# Tuning a minibinder against an archaeal DUF3892 domain-containing protein

Target, a DUF3892 domain-containing protein from Archaea: MVAEYWISHIKRKQGEITQVNAFLNTVEGLKNPNIFDKKEIINSIDNNEDKWYTCVLQKQNSGKRLWEKGSKLHVIKRNNQEYIRTNPDLTKKDNLDRLPSIDKTTEHTFQRN

Starting design, an 88-residue minibinder: SLREELKAELEKMTSEELWAIVLQFIVKNEDYNKYHNEGRIRQRKEVKKQAKGKSKKEADRIENKLYKKMLKPVALVFLEAEYKRKNQ

The two are predicted to dock like this:
């Protein structure tokens, strides 16, 4: 069965994204957050055909905050190296490179739209 | 004993509670992060094995069960290590 993950936060080392925090998207909502290495994400996409998306925390009119599904990740192969990317448009807030740092998470909601 | 009391408390916890404990340690200390990462990699391989050919609902159930199974001993190790550090 193909799994679906929603990435909320990233961690960089020397400018490169090395780890992410991601939820498992289930029929009952977002569950089981984990820290994943870049290599695991690539393997998940390439070998299991799992789907990976970014997600962005959005504030509703009620003041509640919910995760909104973002852009789909894909693997790019270049010079014997593999990278993960989302949109070519780097200005979008749901772009992988625009996500907040794992070290700065202050939000504990698992709720999604 | 402390260990047995911690085990009993951790057994009662939800996935969210267990993750909150583990997360506090791994964001502050790279050795804790490495320890957790090794356990998570093994757990991910087991999820893939057991969930193969299952419906999404059953795969989600398997992943949740194995998630808690991985986090309980990790949380125990971290809490015991913290206790020892504070009492030396």
């Amino acid at each position: 069965m193909v799994a679906e993950y929603w990435i909320s936060h990233i961690k960089r080392k020397q400018g490169e994204i090395t780890q992410v925090n991601a939820f498992l998207n289930t029929v009952e909502g977002l569950k089981n957050p984990n820290i994943f290495d870049k290599k695991e994400i690539i393997n998940s996409i390439d070998n299991n055909e799992d789907k990976w998306y970014t997600c962005v925390l959005q504030k509703q009119n009620s003041g509640k905050r919910l995760w909104e599904k973002g852009s789909k990740l894909h693997v790019i192969k270049r010079n014997n190296q593999e990278y993960i990317r989302t949109n070519p448009d780097l200005t979008k807030k749901d772009n992988l490179d625009r996500l907040p740092s794992i070290d700065k998470t202050t939000e504990h909601t698992f709720q999604r739209n | 004993s402390l260990r047995e009391e911690l085990k009993a408390e951790l057994e009662k916890m939800t996935s969210e509670e267990l993750w909150a404990i583990v997360l506090q340690f791994i964001v502050k200390n790279e050795d804790y992060n490495k320890y957790h990462n090794e356990g998570r990699i093994r757990q991910r391989k087991e999820v893939k094995k057991q969930a193969k050919g299952k419906s999404k609902k059953e795969a989600d159930r398997i992943e949740n069960k194995l998630y808690k199974k991985m986090l309980k001993p990790v949380a125990l190790v971290f809490l015991e290590a913290e206790y020892k550090r504070k009492n030396q």

The site spans strands and loops of the target. One stretch runs from loop residues Asn32 and Pro33 into a strand carrying Asn34, Ile35 and Phe36, with Glu40 on a helix just beyond. Another patch includes Tyr5 and Leu24 on strands, and Met1, Thr26 and Val27 in loops. The binder faces the site with its second, third and fourth helices.

All structures and binding effects described here are computed, and none has been measured. Each variant is compared with the parent, meaning the best design so far.

## 1. p.Met70Leu

What happens when the binder's Met70, in helix 4, becomes a branched leucine?

Result: Predicted affinity is about the same, and the parent stays. Both side chains only graze target Asn34, so this exchange of hydrophobic residues seems to have little to act on.

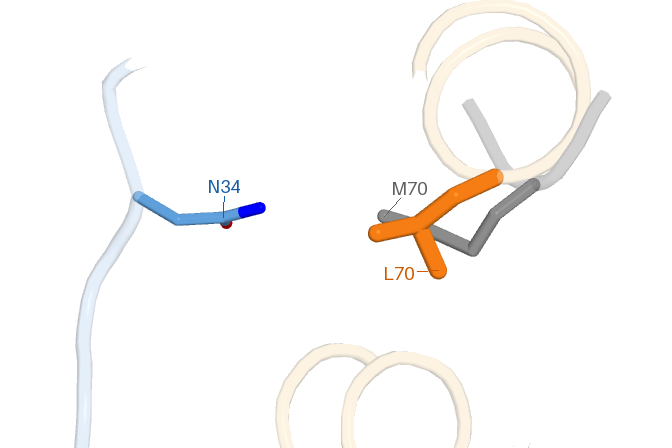
p.Met70Leu beside target Asn34, with the old side chain in gray, the new one in orange and the target's residues in blue. Throughout, dashed lines are the polar contacts of just the one model drawn; some don't hold up in repeat predictions, and the text doesn't count them.

## 2. p.Lys56Arg

Does it matter which positively charged residue sits at position 56 of helix 4?

Result: The variant is predicted to bind about as tightly as the parent, so lysine remains. Lys56 rests against target Met1. Arginine keeps that contact, reaches target Val27 and hydrogen-bonds to the backbone of Val2, yet these additions bring no evident benefit.

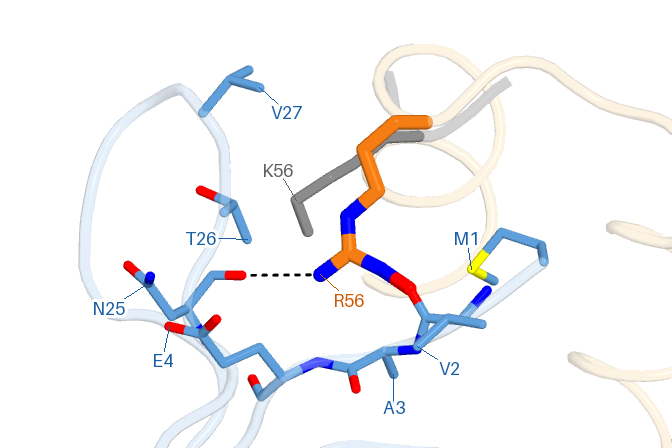
p.Lys56Arg with target residues including Met1, Val2 and Val27.

## 3. p.Asn64His

How does a histidine ring fare in place of Asn64 in helix 4?

Result: Predicted affinity is essentially unchanged, and the mutation is not kept. Asparagine only brushes target Asn32, whereas histidine forms a hydrogen bond with it. A new bond may gain little when both partners must give up water to make it.

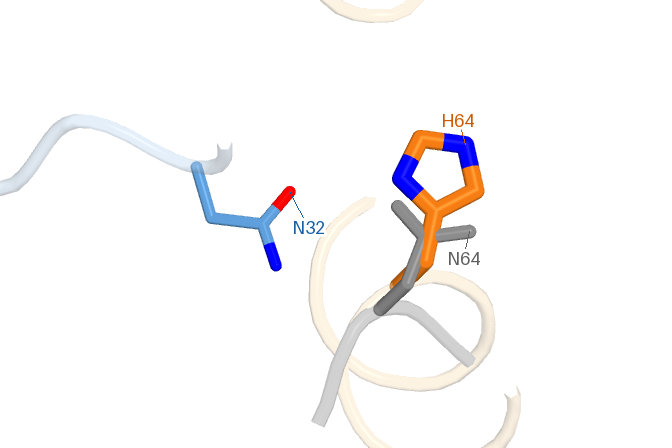
p.Asn64His beside target Asn32.

## 4. p.Asn64Ser

What about a small serine at the same position?

Result: The mutation is expected to help, and this variant becomes the parent. Ser64 turns the faint contact with target Asn32 into a hydrogen bond, and elsewhere binder Lys48 gains a salt bridge to target Asp50. Histidine also bonds to Asn32, so the bond alone is an incomplete explanation. Serine may supply it in a size that fits more easily against the loop.

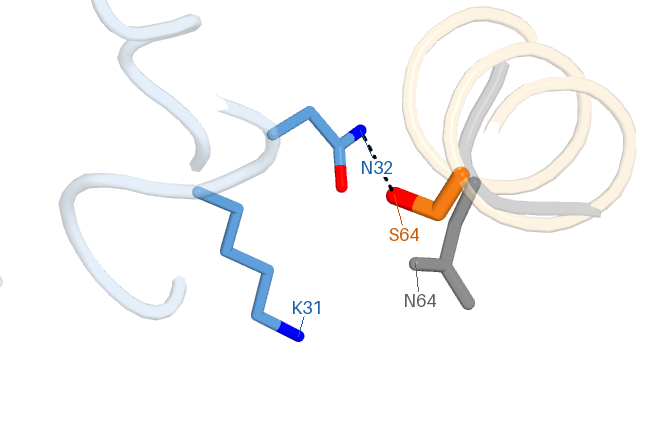
p.Asn64Ser with target Lys31 and Asn32.

## 5. p.Gln43Asn

What follows if Gln43 in helix 3 keeps its amide but is shortened by one carbon?

Result: Predicted affinity is lower, so glutamine stays. Gln43 lightly touches target Asn34, while asparagine has no lasting contact with the target. The binder's Lys48 also loses its salt bridge. These modest changes do not clearly explain the decline.

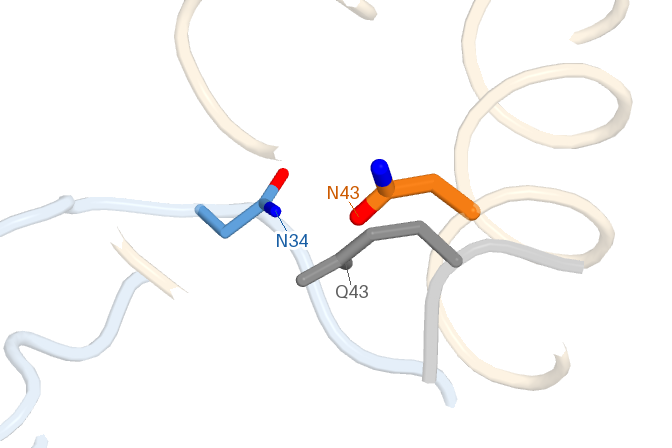
p.Gln43Asn near target Asn34.

## 6. p.Glu16Gln

What is the effect of removing the negative charge from Glu16 in helix 2?

Result: By the model, the variant is about as likely to bind as the parent, which is retained. Glutamate and glutamine both lie against target Phe110, suggesting that this contact depends on their similar shape more than on charge.

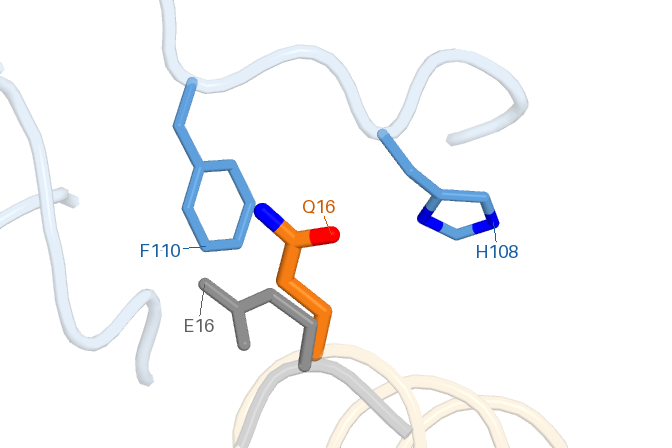
p.Glu16Gln with target His108 and Phe110.

## 7. p.Arg40Tyr

How does the design respond to an aromatic tyrosine in place of Arg40 in helix 3?

Result: It is predicted to bind more weakly, and arginine stays. Arg40 lies along target Asn34, Ile35 and Phe36, hydrogen-bonds to the Ile35 backbone and forms salt bridges with Asp37 and Glu40. Tyrosine retains only the packing against Asn34 and Phe36. A neutral ring probably suits this acidic corner less well than a long, positive side chain.

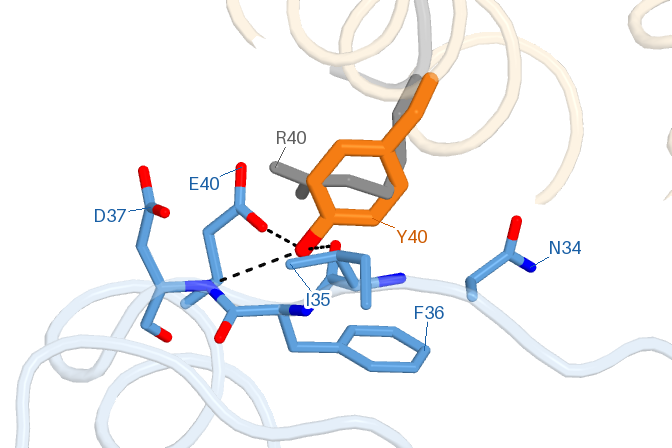
p.Arg40Tyr with target Asn34, Ile35, Phe36, Asp37 and Glu40.

## 8. p.Ser64Tyr

Tyrosine, like serine, has a hydroxyl group, so how does it do at binder position 64?

Result: The mutation is expected to hurt and is dropped. The hydrogen bond to target Asn32 gives way to a glancing contact, and the binder's Lys48 salt bridge disappears. The ring probably holds the hydroxyl too far from the helix to meet the same partner.

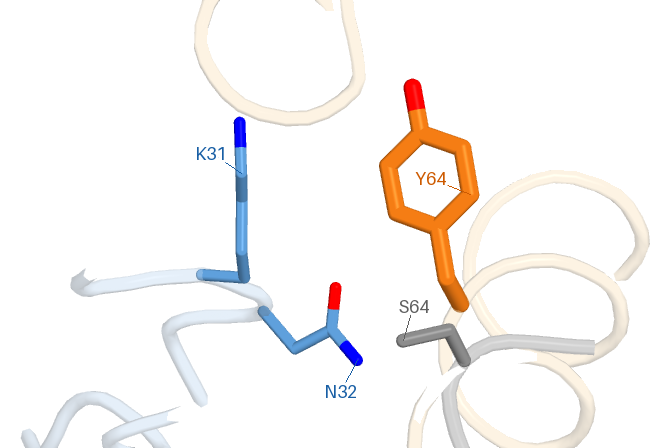
p.Ser64Tyr with target Lys31 and Asn32.

## 9. p.Glu63Leu

What if the acidic Glu63 in helix 4 becomes a hydrophobic leucine?

Result: The variant is less likely to bind, by the model, and the parent stands. Glu63 hydrogen-bonds to target Tyr5 and sits against Leu24, while leucine does neither and only skims Asn32. The binder also loses the links from Arg44 to target Tyr5, from Lys48 to target Asp50 and from Lys56 to the target's Asn25 backbone. Removing the polar tip may unsettle a wider network.

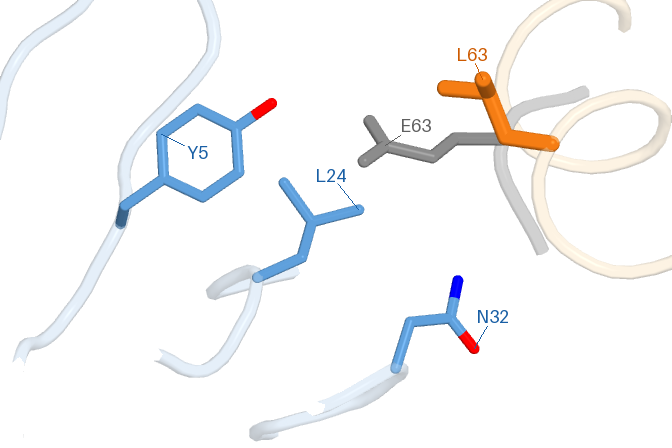
p.Glu63Leu with target Tyr5, Leu24 and Asn32.

## 10. p.Ser64Asp

How does a short, negatively charged aspartate compare with the binder's Ser64?

Result: Predicted affinity is lower, and serine is kept. Aspartate loses the hydrogen bond to target Asn32 and scarcely contacts it. Binder Ala20 and Lys56 gain packing against target His108 and Val27, respectively, but the Lys48 salt bridge and the bond from Lys56 to the target's Asn25 backbone are lost. Unlike serine, a charged aspartate cannot donate a hydrogen bond, which may matter here.

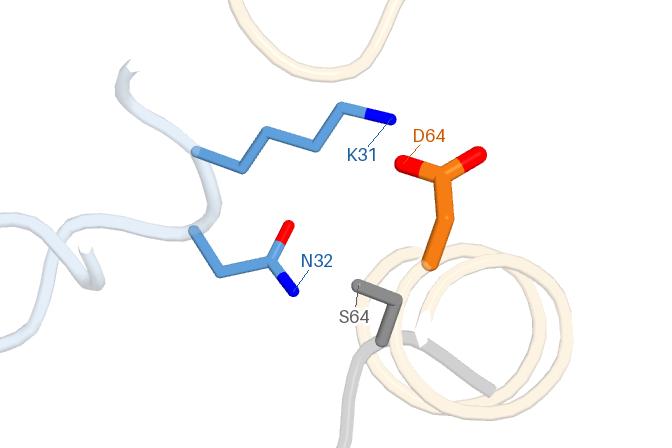
p.Ser64Asp with target Lys31 and Asn32.

## 11. p.Trp19Val

What happens when Trp19 in helix 2 becomes valine, a smaller hydrophobic residue?

Result: The variant is far less likely to bind, by the model, and is discarded. Tryptophan covers target Pro33, Asn34 and Ile35, where the loop joins the strand. With valine, the binder cannot be placed reliably on the target, so its new contacts are unknown. Valine is probably too small to span that surface.

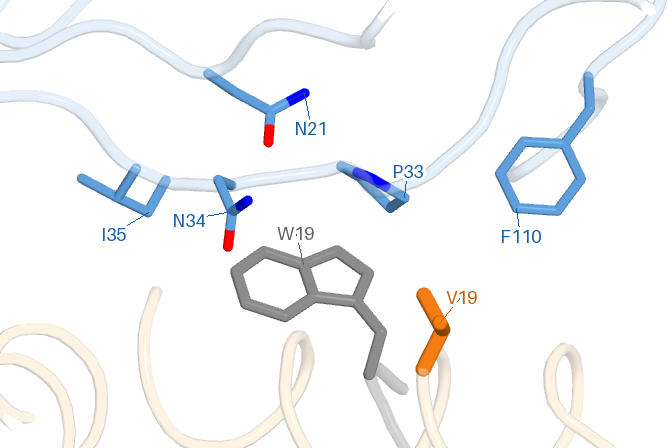
p.Trp19Val with target Asn21, Pro33, Asn34, Ile35 and Phe110.

## 12. p.Arg40Ile

What does a branched, nonpolar isoleucine do in place of the binder's Arg40?

Result: This mutation is expected to hurt, so the parent is unchanged. Like tyrosine, isoleucine keeps contact with target Asn34 and Phe36 but gives up arginine's salt bridges and backbone hydrogen bond. Binder Ile41 now leans on target Glu40, while Lys48 loses its salt bridge. Both replacements suggest that packing alone is not enough at position 40.

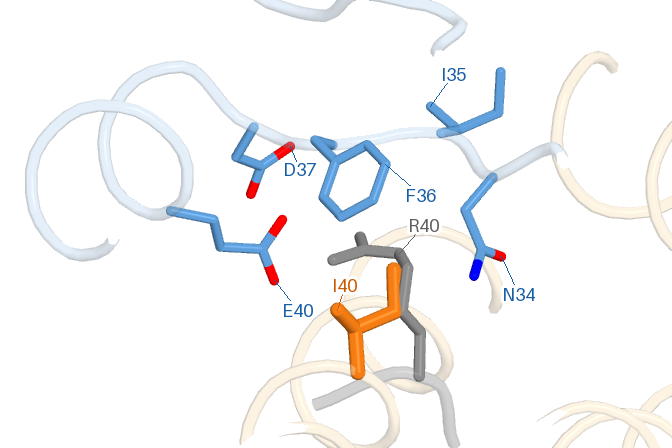
p.Arg40Ile with target Asn34, Ile35, Phe36, Asp37 and Glu40.

## 13. p.Trp19Asn

How does a polar asparagine fare in place of the binder's Trp19?

Result: Predicted affinity is much lower, and tryptophan stays. As with valine, no dependable arrangement of the complex emerges. A small polar residue and a small nonpolar one fare alike, which points to the broad ring lying over target Pro33 to Ile35 as the useful feature.

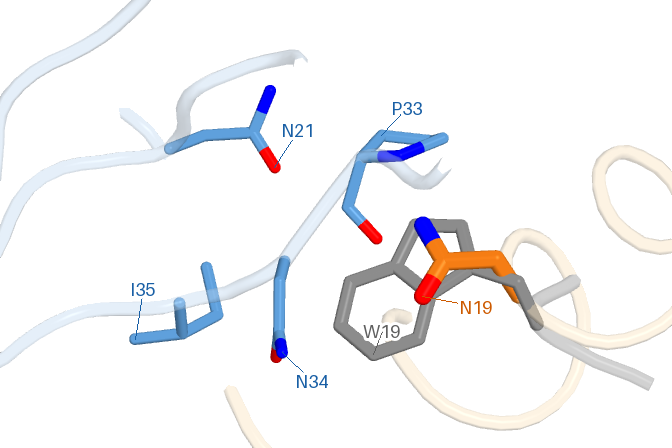
p.Trp19Asn with target Asn21, Pro33, Asn34 and Ile35.

## 14. p.Tyr67Phe

What if Tyr67 in helix 4 keeps its ring but has no hydroxyl?

Result: The variant is predicted to bind far more weakly and is not kept. Tyr67 nestles against target Asn32 and Pro33 and hydrogen-bonds to the Pro33 backbone. The phenylalanine complex is too uncertain for its contacts to be read. Since only the hydroxyl is removed, its bond to the backbone probably anchors this part of the interface.

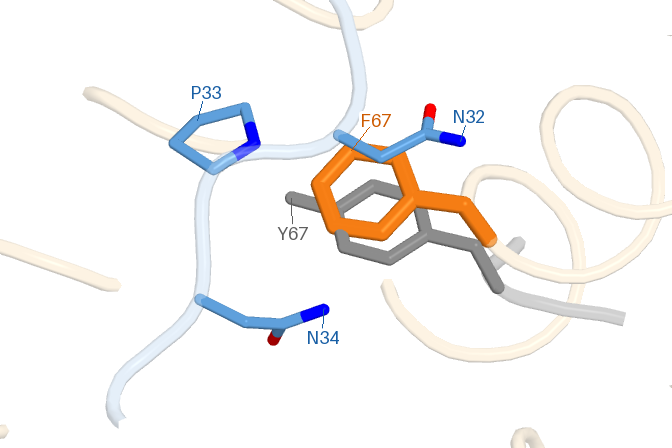
p.Tyr67Phe with target Asn32, Pro33 and Asn34.

## 15. p.Glu63Pro

What comes of putting proline at position 63 of helix 4?

Result: Predicted affinity is lower, and glutamate remains. Proline still meets target Leu24 but cannot hydrogen-bond to Tyr5. The binder's Lys48 salt bridge and the bond from Lys56 to the target's Asn25 backbone also go. Besides lacking a polar tip, proline has no backbone NH and may distort the helix.

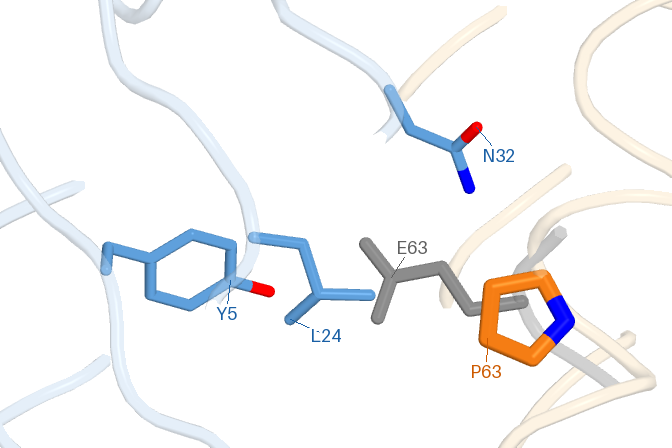
p.Glu63Pro with target Tyr5, Leu24 and Asn32.

## 16. p.Tyr67Gly

How does the binder respond to glycine in place of Tyr67?

Result: The mutation is expected to hurt greatly, so tyrosine is retained. The model finds no trustworthy placement for this binder. Glycine offers neither a ring for target Asn32 and Pro33 nor a hydroxyl for the Pro33 backbone, and the phenylalanine variant suggests that losing the hydroxyl is already enough for a large decline.

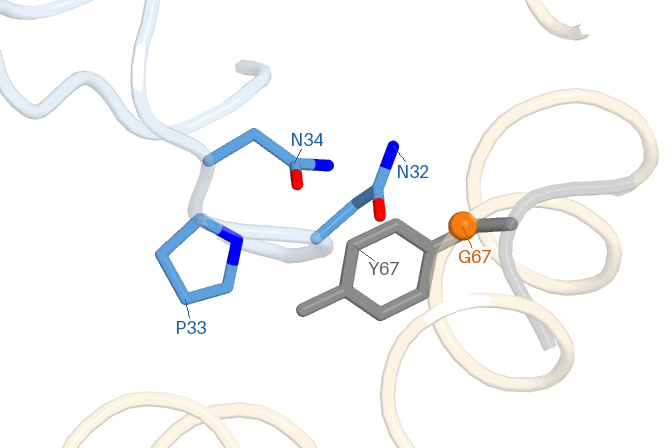
p.Tyr67Gly with target Asn32, Pro33 and Asn34.

## 17. p.His36Tyr

What happens when His36 in helix 3 becomes a longer aromatic residue, tyrosine?

Result: The variant is predicted to bind more tightly and becomes the parent, with Ser64 carried along. Histidine hydrogen-bonds to target Asn34. Tyrosine does too, and it also rests against Ile35 and bonds to that residue's backbone, so its longer reach plausibly explains the gain. The binder loses a hydrogen bond from Asn33 to target Gln19 and the salt bridge from Lys48 to target Asp50, so neither appears essential.

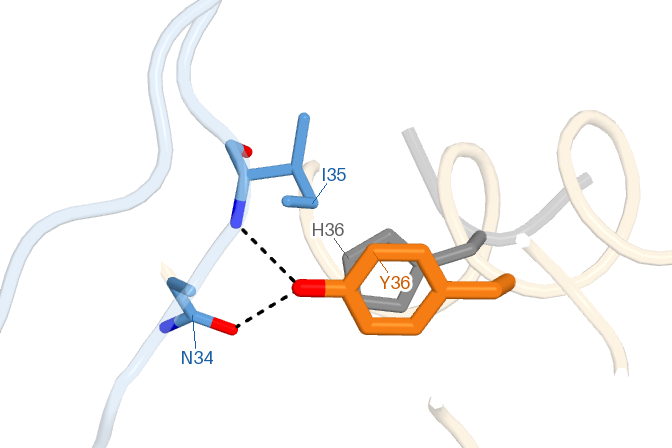
p.His36Tyr with target Asn34 and Ile35.

## 18. p.Glu63Arg

What follows from reversing the charge at binder position 63 with arginine?

Result: Predicted affinity is higher, making this variant the new parent. In the preceding design, Glu63 simply rests against target Leu24. Arginine keeps that contact, adds Ala3 and hydrogen-bonds to the Met1 backbone. It combines a long stem with a polar tip, which may be what leucine and proline lack.

Other contacts shift too, so the gain may not be wholly local. Binder Leu23, Arg40 and Arg44 gain packing against target Ile35, Phe36 and Glu40, respectively. Meanwhile, target Ile35 loses its packing with binder Tyr36 and its backbone bond to Arg40, and target Tyr5 loses its bond to binder Arg44.

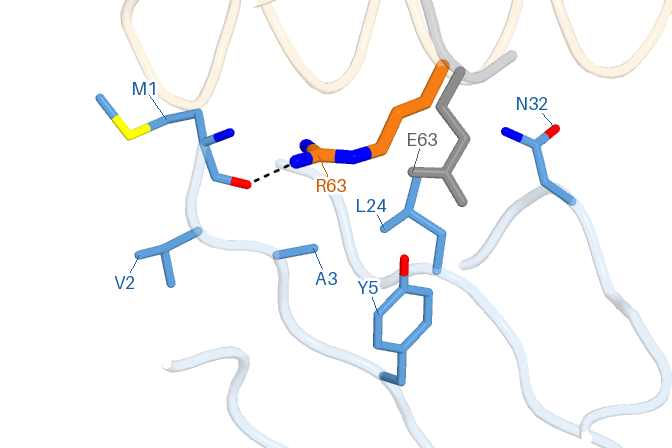
p.Glu63Arg with target residues including Met1, Ala3, Tyr5 and Leu24.

## The resulting design

The best design overall carries p.His36Tyr + p.Glu63Arg + p.Ser64 in place of the original asparagine (p.Asn64Ser). It is predicted to bind far more tightly than the starting design, and its interface is modelled with confidence.

Final sequence: SLREELKAELEKMTSEELWAIVLQFIVKNEDYNKYYNEGRIRQRKEVKKQAKGKSKKEADRIRSKLYKKMLKPVALVFLEAEYKRKNQ

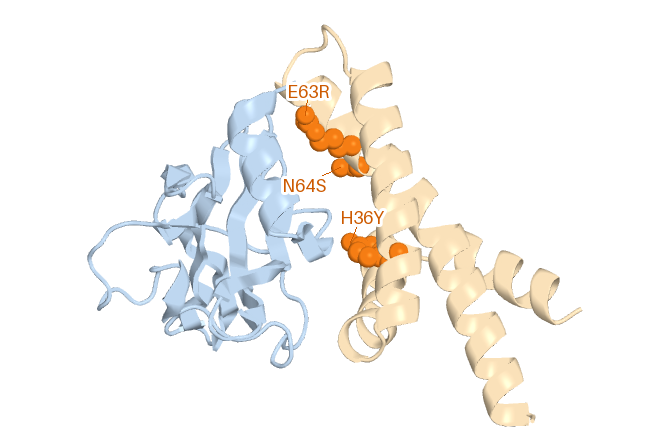
The whole final complex, with the target in pale blue, the binder in pale orange and the side chains that differ from the start as orange spheres.

## What this target wants from a binder

Above all, the predictions favor two aromatic binder residues against the target's stretch from Asn32 to Ile35: a broad tryptophan at position 19, and a tyrosine at 67 whose hydroxyl reaches the Pro33 backbone. Along the target's strand, they favor tyrosine at binder position 36, bonding to Asn34 and the Ile35 backbone, and arginine at 40, pairing with target Glu40.

On helix 4, they prefer a long, polar-tipped arginine at 63, reaching target Met1, Ala3 and Leu24, and a small serine at 64, bonding to target Asn32. The side chains at 36, 63 and 67 all combine reach with a hydrogen bond to the target's backbone, although such a bond brings no predicted gain at 56. Positions 16, 56 and 70 tolerate the conservative mutations tried.

The predictions weigh most heavily against shrinking the binder's Trp19 or removing the hydroxyl of Tyr67. They also disfavor neutral tyrosine or isoleucine at 40, leucine or proline at 63, tyrosine or aspartate at 64, and shortening Gln43 to asparagine.